The target is UvsY.

Target sequence: MNLEDLKEEAKKDLPILNHEHMEQESFKNQIIKPKWLEYKTNFEQLLIMRRSEHQKLYREKWEYYGGKSDAKVYAARPFDIKVLKNDLQMYIQSDDEILELQNKIAYYELIIKYIEGVVKSIDNRGWDIRHAQDWKKFEAGMI

Starting minibinder sequence: MDELFERLLAQIPEPALRRKVRRFYDREARRGSPRIQAVIAAIAVEIVLLENGASPEEAFEADDRVHKRLREELERAERQ

Folding the sequences together gives this model.
Amino acid sequence: MNLEDLKEEAKKDLPILNHEHMEQESFKNQIIKPKWLEYKTNFEQLLIMRRSEHQKLYREKWEYYGGKSDAKVYAARPFDIKVLKNDLQMYIQSDDEILELQNKIAYYELIIKYIEGVVKSIDNRGWDIRHAQDWKKFEAGMI
Amino acid sequence: MDELFERLLAQIPEPALRRKVRRFYDREARRGSPRIQAVIAAIAVEIVLLENGASPEEAFEADDRVHKRLREELERAERQ
């Protein structure tokens, strides 16, 4: 699921639809919250793997643009510009492989941030259900 | 790159998964450069496999295979 698919699923999961049976709406939280937490965990594992890959790639590019890679690397991908140490970060941050990996990381970060918002809304949903039940008790004279 | 991507998709045996990957790609990659399109293609494969029961490790490896093949094709085309 992309972000749009997750938004569509949240639109199905979050509303409190059966006002006559709030206990059923409360039990729904026990179904949907573990599902959304599983989504979060899967993307967090991918993010961890990509961040580790990014650290390794950054070091590799630092060596490459600094002229310190193995001769085989330059035979396959020539680079004969002398880059000053102060300019190395600019070369690395504009490198296509670095940018591509950063785009993957940013995509996963966006997805995880959205899922965290949904999980928070599920918790708020539980509080809203309790509030509605307390109001029904008040109307019935129970409290 | 579209021909190579379709051949890579054909390695997914389930037609429904191939359609989900293609739909994801078509929605996300429309305005991207060729390198951004390769990123989105790899992510599309990864996410669809996760949704259909692949482990994060399996999805990660599938993303890497697709992305590496697409990047190699782009680099080959640039040398010509």

Every structure and outcome here reflects a computed view of the interface, not a lab measurement.

## Variant 1

After Val39 to Ile, Ile47 to Val, Asp63 to Glu and His67 to Glu, the binder is predicted to hold the target far more loosely than the starting design, which remains the working design. The variant cannot be placed reliably, so its contacts are unknown. Binder His67 hydrogen bonds to target Glu100 and Lys104, and a glutamate there may repel Glu100, though no edit is tested alone.

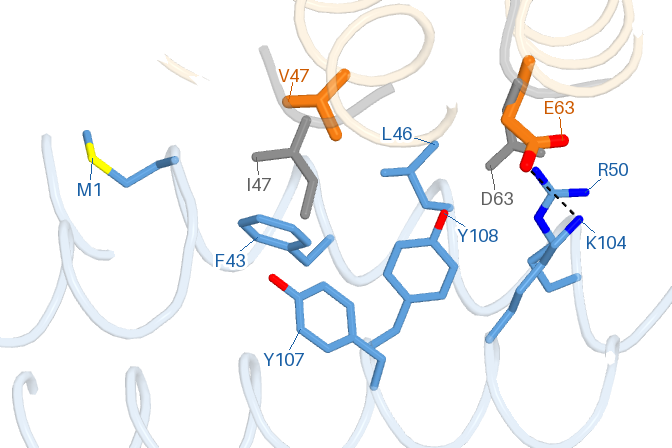
Ile47 to Val and Asp63 to Glu, with old side chains gray, new ones orange and target residues, including Phe43, Arg50 and Lys104, blue. The close-ups each come from a single predicted structure, whose polar contacts are dashed; the description keeps to bonds found in a majority of the models.

## Variant 2

Relative to the working design, Phe24 to His, Ile43 to Val, Ile47 to Glu and Glu51 to Ala greatly weaken the modelled association. No dependable complex emerges. Binder Phe24, Ile43 and Ile47 all lie against target Tyr107 beforehand, so adding a charge to this hydrophobic cluster is a plausible cause.

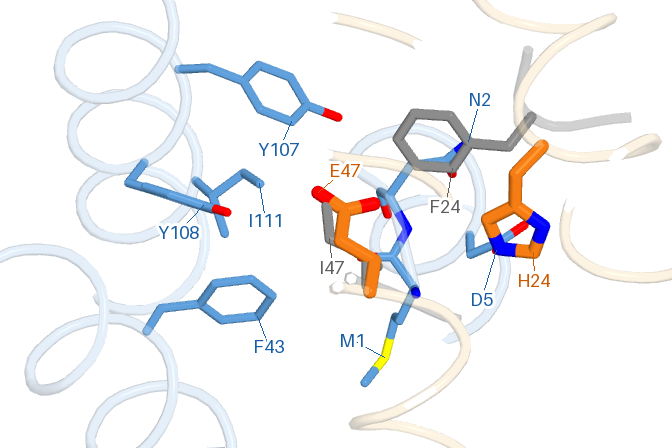
Ile47 to Glu and Phe24 to His, with target Met1, Phe43 and Tyr107.

## Variant 3

The variant with Glu28 to Ile, Ile36 to Leu and Ile43 to Ala is expected to bind worse. The binder sits differently: its residue 28 trades a hydrogen bond to target Asn2 for packing against target Ala106, and its Leu36 meets target Asn103 and Tyr107. Binder residue 43 leaves target Lys104 and Tyr107 for Leu110. Shrinking it may remove an anchor for the original arrangement.

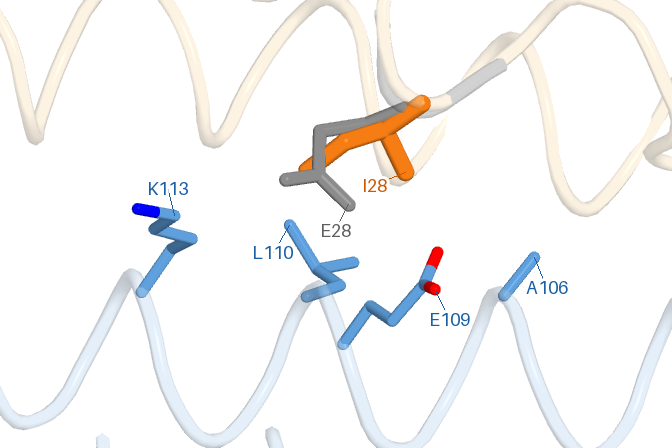
Glu28 to Ile near target Ala106 and Leu110, with the old binder overlaid on the new pose.

## Variant 4

When introduced into this binder, Phe60 to Lys improves predicted binding. Like the phenylalanine, the lysine rests against target Met49 and Arg50, but it adds a salt bridge to target Glu53, which apparently outweighs the nearby positive charge of Arg50.

Elsewhere, binder Arg27 pairs with target Glu8, and binder Ile43 and Ile47 reach target Tyr108. Binder Ile47 lets go of target Tyr107, and binder Pro56 of target Gln45. This variant becomes the working design.

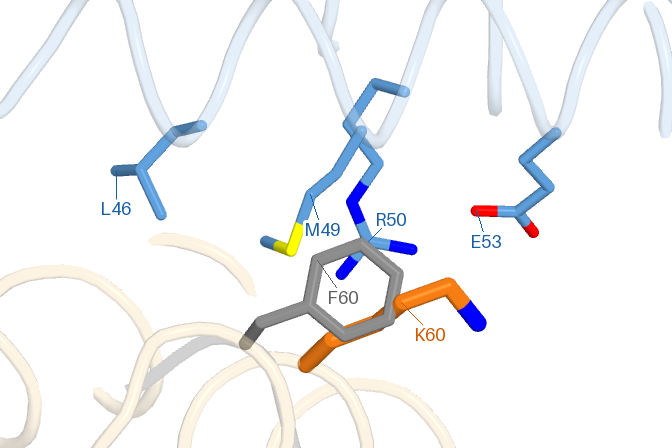
Phe60 to Lys, with target Met49, Arg50 and Glu53.

## Variant 5

After Glu14 to Met, Gln37 to Arg and Leu50 to Gln, the binder is predicted to grip more tightly than the working design. Binder Gln50 keeps the leucine's packing against target Asn42 and Leu46, while adding hydrogen bonds to target Gln45 and the Asn42 backbone. Binder Pro56 also regains target Gln45. Binder positions 14 and 37 make no consistent contact before or after, so Gln50 is the likeliest contributor, though it is not isolated. All three edits carry forward.

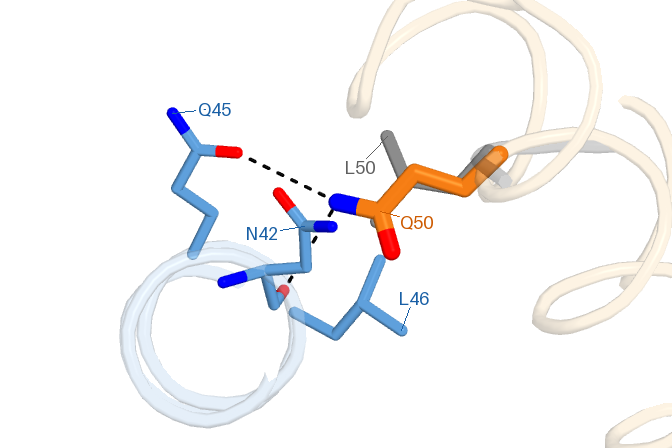
Leu50 to Gln, with target Asn42, Gln45 and Leu46.

## Variant 6

Relative to the working design, Glu46 to Lys sharply weakens the computed association. Binder Glu46 forms a salt bridge with target Arg50 and a hydrogen bond with target Tyr108. With lysine, the binder finds no reliable position, probably because a positive charge now faces that arginine.

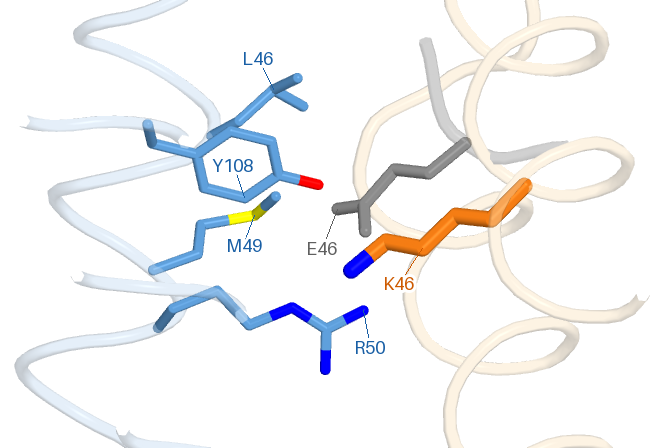
Glu46 to Lys, overlaid on the earlier pose beside target Arg50 and Tyr108.

## Variant 7

With Phe24 to Thr, Arg35 to Lys, Gln50 to Ile and Lys60 to Leu, the variant is expected to bind far worse. Its placement is uncertain. The new side chains at binder positions 50 and 60 cannot reproduce the polar links to target Asn42, Gln45 and Glu53, and binder Thr24 offers target Tyr107 less surface. Any of these losses could contribute.

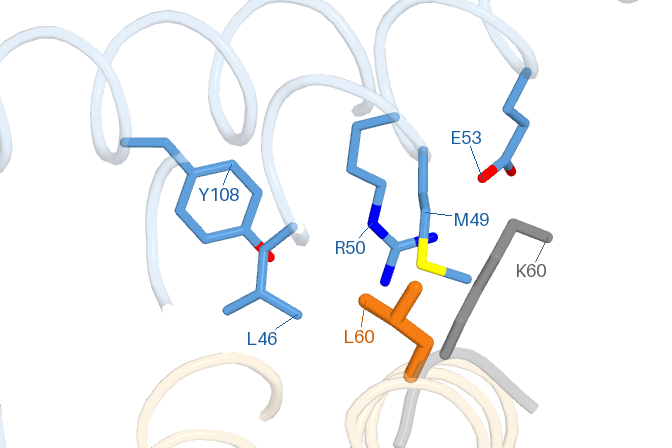
Lys60 to Leu, with target Met49, Arg50 and Glu53.

## Variant 8

Introduced together, Arg23 to Lys, Arg27 to Met, Ile47 to Leu and Glu75 to His severely impair predicted binding. The binder arginines' salt bridges to target Asp5 and Glu8 disappear, leaving binder Met27 against target Glu4. Binder Leu47 keeps target Phe43 and Tyr108 but loses Tyr107, as does the hydrogen bond from binder Glu28. Lost charge pairing and thinner packing may share the blame.

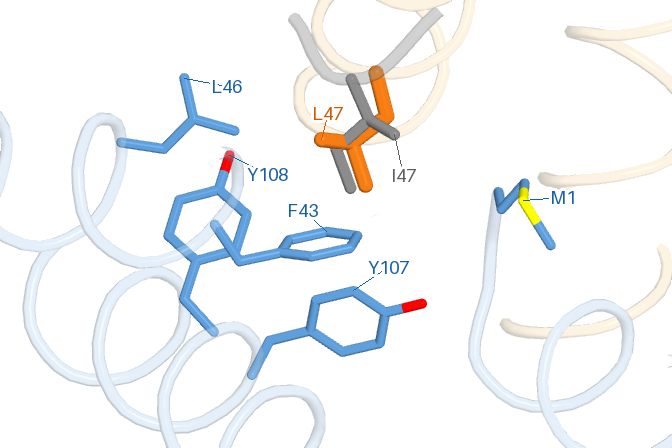
Ile47 to Leu, with target Phe43, Tyr107 and Tyr108.

## Variant 9

After Phe24 to Asp, Ile43 to Lys and Glu46 to Asp, the modelled hold is far looser than the working design's. No trustworthy arrangement results. Charges replace the binder's hydrophobic side chains against target Tyr107, and binder Lys43 may repel target Lys104. The shorter Asp46 might also struggle to reach target Arg50 and Tyr108.

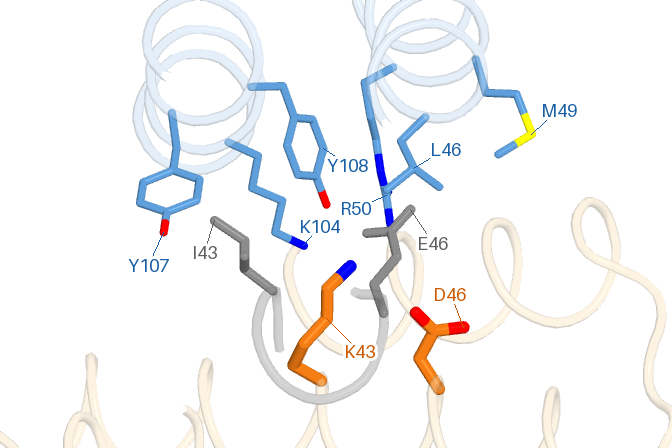
Ile43 to Lys and Glu46 to Asp, overlaid on the earlier pose beside target Arg50, Lys104 and Tyr108.

## Variant 10

Compared with the working design, Glu46 to Leu, Ile47 to Thr, Lys60 to Arg and Arg71 to Gly greatly weaken the predicted association. New contacts cannot be assigned. Likely costs include the salt bridges from binder Glu46 to target Arg50 and from binder Arg71 to target Glu97 and Glu100.

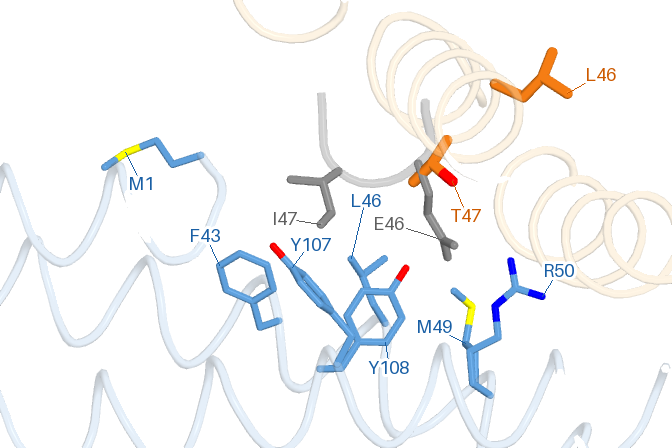
Ile47 to Thr and Glu46 to Leu, overlaid on the earlier pose beside target Phe43, Arg50 and Tyr108.

## Variant 11

The variant carrying Glu28 to Arg, Asp63 to Ser and His67 to Lys is expected to bind far worse. It has no well-defined placement. In the working design, binder Glu28 hydrogen bonds to target Asn2 and Tyr107, and binder His67 to target Glu100 and Lys104. Long, positive replacements may disrupt these links, particularly beside the target's lysine.

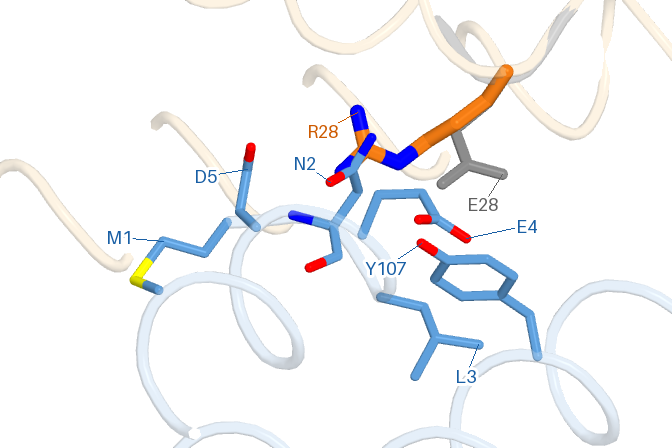
Glu28 to Arg, overlaid on the earlier pose beside target Asn2 and Tyr107.

## Variant 12

In this binder, Arg35 to Tyr, Ile47 to Val, Glu51 to Gln and Glu75 to Leu impair computed binding. Binder Tyr35 touches target Glu100 but cannot replace the arginine's salt bridges to target Asp96 and Glu100. Binder Val47 loses target Tyr107, and binder His67 loses its hydrogen bond to target Glu100. These look more costly than binder Gln51, which preserves the contacts with target Met1.

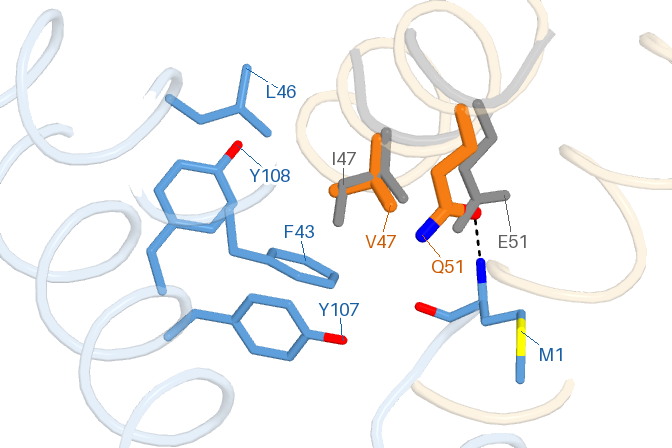
Ile47 to Val and Glu51 to Gln, with target Met1, Phe43 and Tyr107.

## Variant 13

After Glu46 to Trp, Pro56 to Ser, Asp63 to Gln and Arg71 to Tyr, the binder is predicted to hold on far more loosely than the working design. Where it sits is unresolved. Tryptophan puts uncharged bulk where binder Glu46 meets target Arg50 and Tyr108, a probable mismatch. The salt bridges from binder Arg71 to target Glu97 and Glu100 are also forfeited.

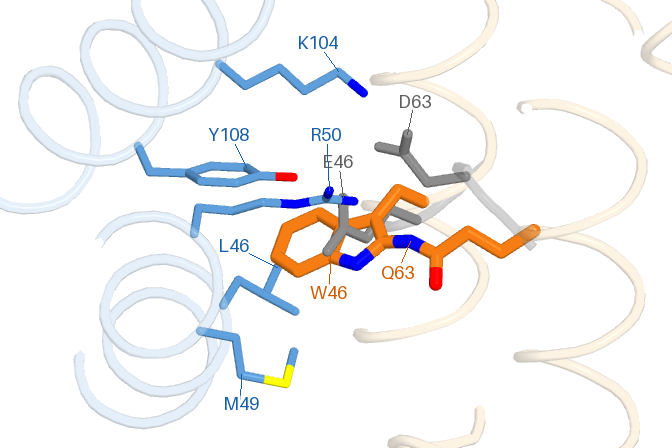
Glu46 to Trp and Asp63 to Gln, overlaid on the earlier pose beside target Arg50, Lys104 and Tyr108.

## Variant 14

Relative to the working design, Ala54 to Lys greatly weakens the modelled association. Binder Ala54 lies in a loop with no lasting target contact, and the variant cannot be positioned with confidence. The contacts do not explain this result. The loop may need a small residue to keep the neighbouring helices aligned.

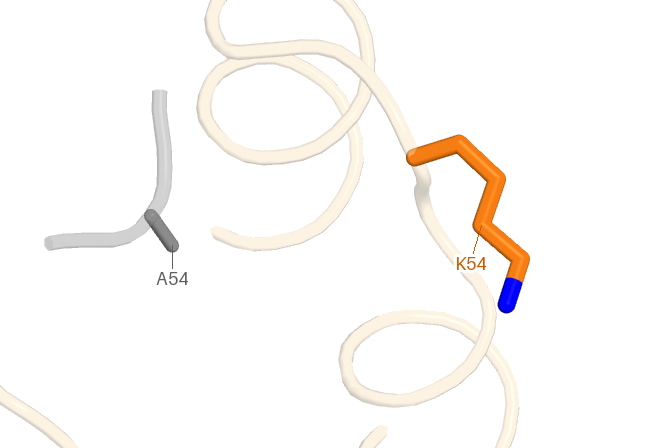
Ala54 to Lys, overlaid on the earlier pose, with no target residue near enough to draw.

## Variant 15

With Arg27 to Gly, Ile47 to Val, Asp63 to Asn and Glu75 to Asp, the variant is expected to bind far worse. Binder residue 27 gives up its salt bridges to target Asp5 and Glu8 and only grazes Asn2 and Glu4. Binder Val47 retains just target Phe43, while binder Asn63 meets target Arg50 and Lys104 through hydrogen bonds instead of salt bridges. New backbone hydrogen bonds near the target's N-terminus apparently do not compensate.

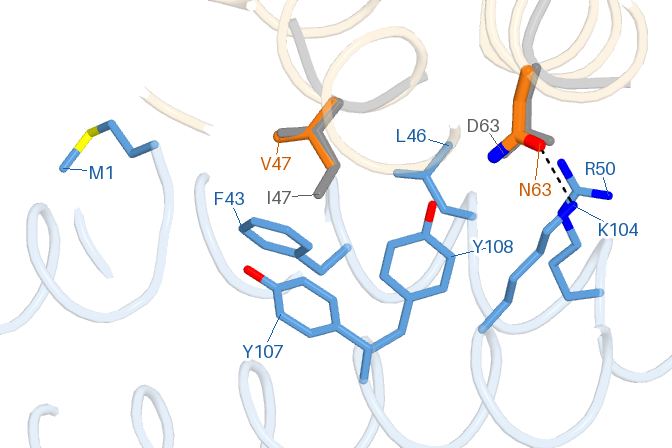
Ile47 to Val and Asp63 to Asn, with target Phe43, Arg50 and Lys104.

## Variant 16

Introduced together, Pro13 to Glu, Lys20 to Leu, Ile36 to Gly and Asp63 to Gly improve predicted binding. The binder shifts, and its Leu20 settles against target Ile111 and Tyr114, whereas the lysine had no regular partner. Binder Met14, inherited from variant 5, now meets target Lys35, Trp36 and Tyr39. Binder Glu13 makes no stable contact, and binder Gly36 just brushes target Asn103.

Salt bridges are lost from binder position 63 to target Arg50 and Lys104, and from binder Arg23 to target Asp5. Binder Phe24 also leaves target Met1 and Asn2. The new hydrophobic contact plausibly outweighs these losses, although no single edit can be credited. All four carry forward.

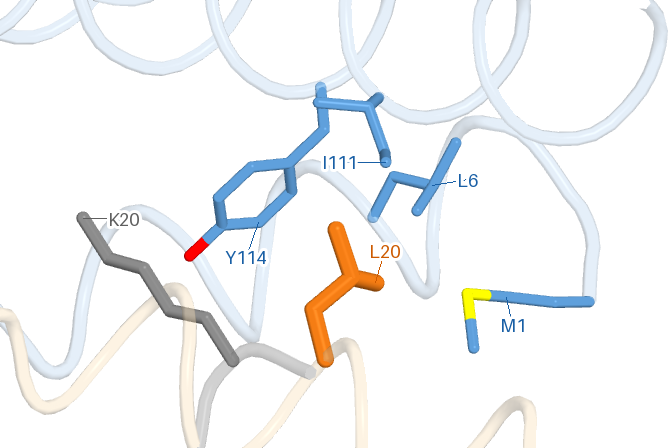
Lys20 to Leu near target Ile111 and Tyr114, with the old binder overlaid on the new pose.

## Overall design

Variant 16, which includes the edits of variants 4 and 5, is the best design. Its interface is modelled confidently, and it is predicted to bind far better than the start.

Final sequence: MDELFERLLAQIEMPALRRLVRRFYDREARRGSPRGRAVIAAIAVEIVLQENGASPEEAKEAGDRVHKRLREELERAERQ

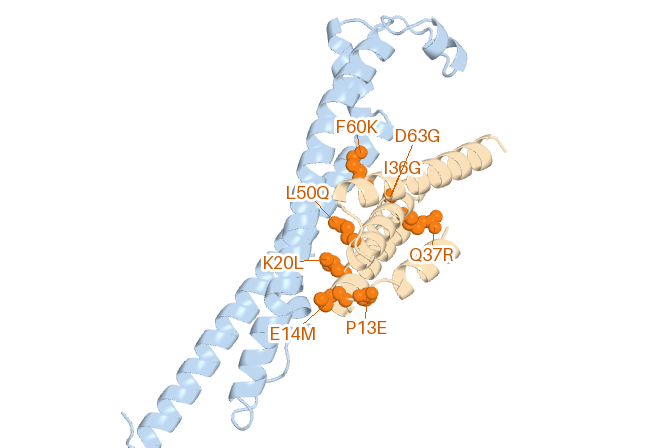
The final complex, with the target pale blue, the binder pale orange and side chains that differ from the start as orange spheres.

## What the predictions favor

The predictions favor a hydrophobic center, with binder Phe24, Ile43 and Ile47 covering target Phe43, Tyr107, Tyr108 and their neighbours. Nonpolar side chains at binder positions 14, 17 and 20 extend it toward target Trp36, Tyr39, Ile111 and Tyr114.

Around this center, they favor complementary polar groups: binder Glu46 for target Arg50 and Tyr108, binder Lys60 for target Glu53, and binder Arg35, His67 and Arg71 around target Glu100. Glutamine suits binder position 50, beside target Asn42. Binder Asp63 is dispensable, at least alongside the other edits of variant 16.

The clearest things to avoid are lysine at binder position 46 or 54, each strongly disfavored alone. Combined edits also argue, less directly, against other replacements of binder Glu46, against shrinking or charging binder positions 24, 43 and 47, and against removing the binder's arginines at 27, 35 and 71.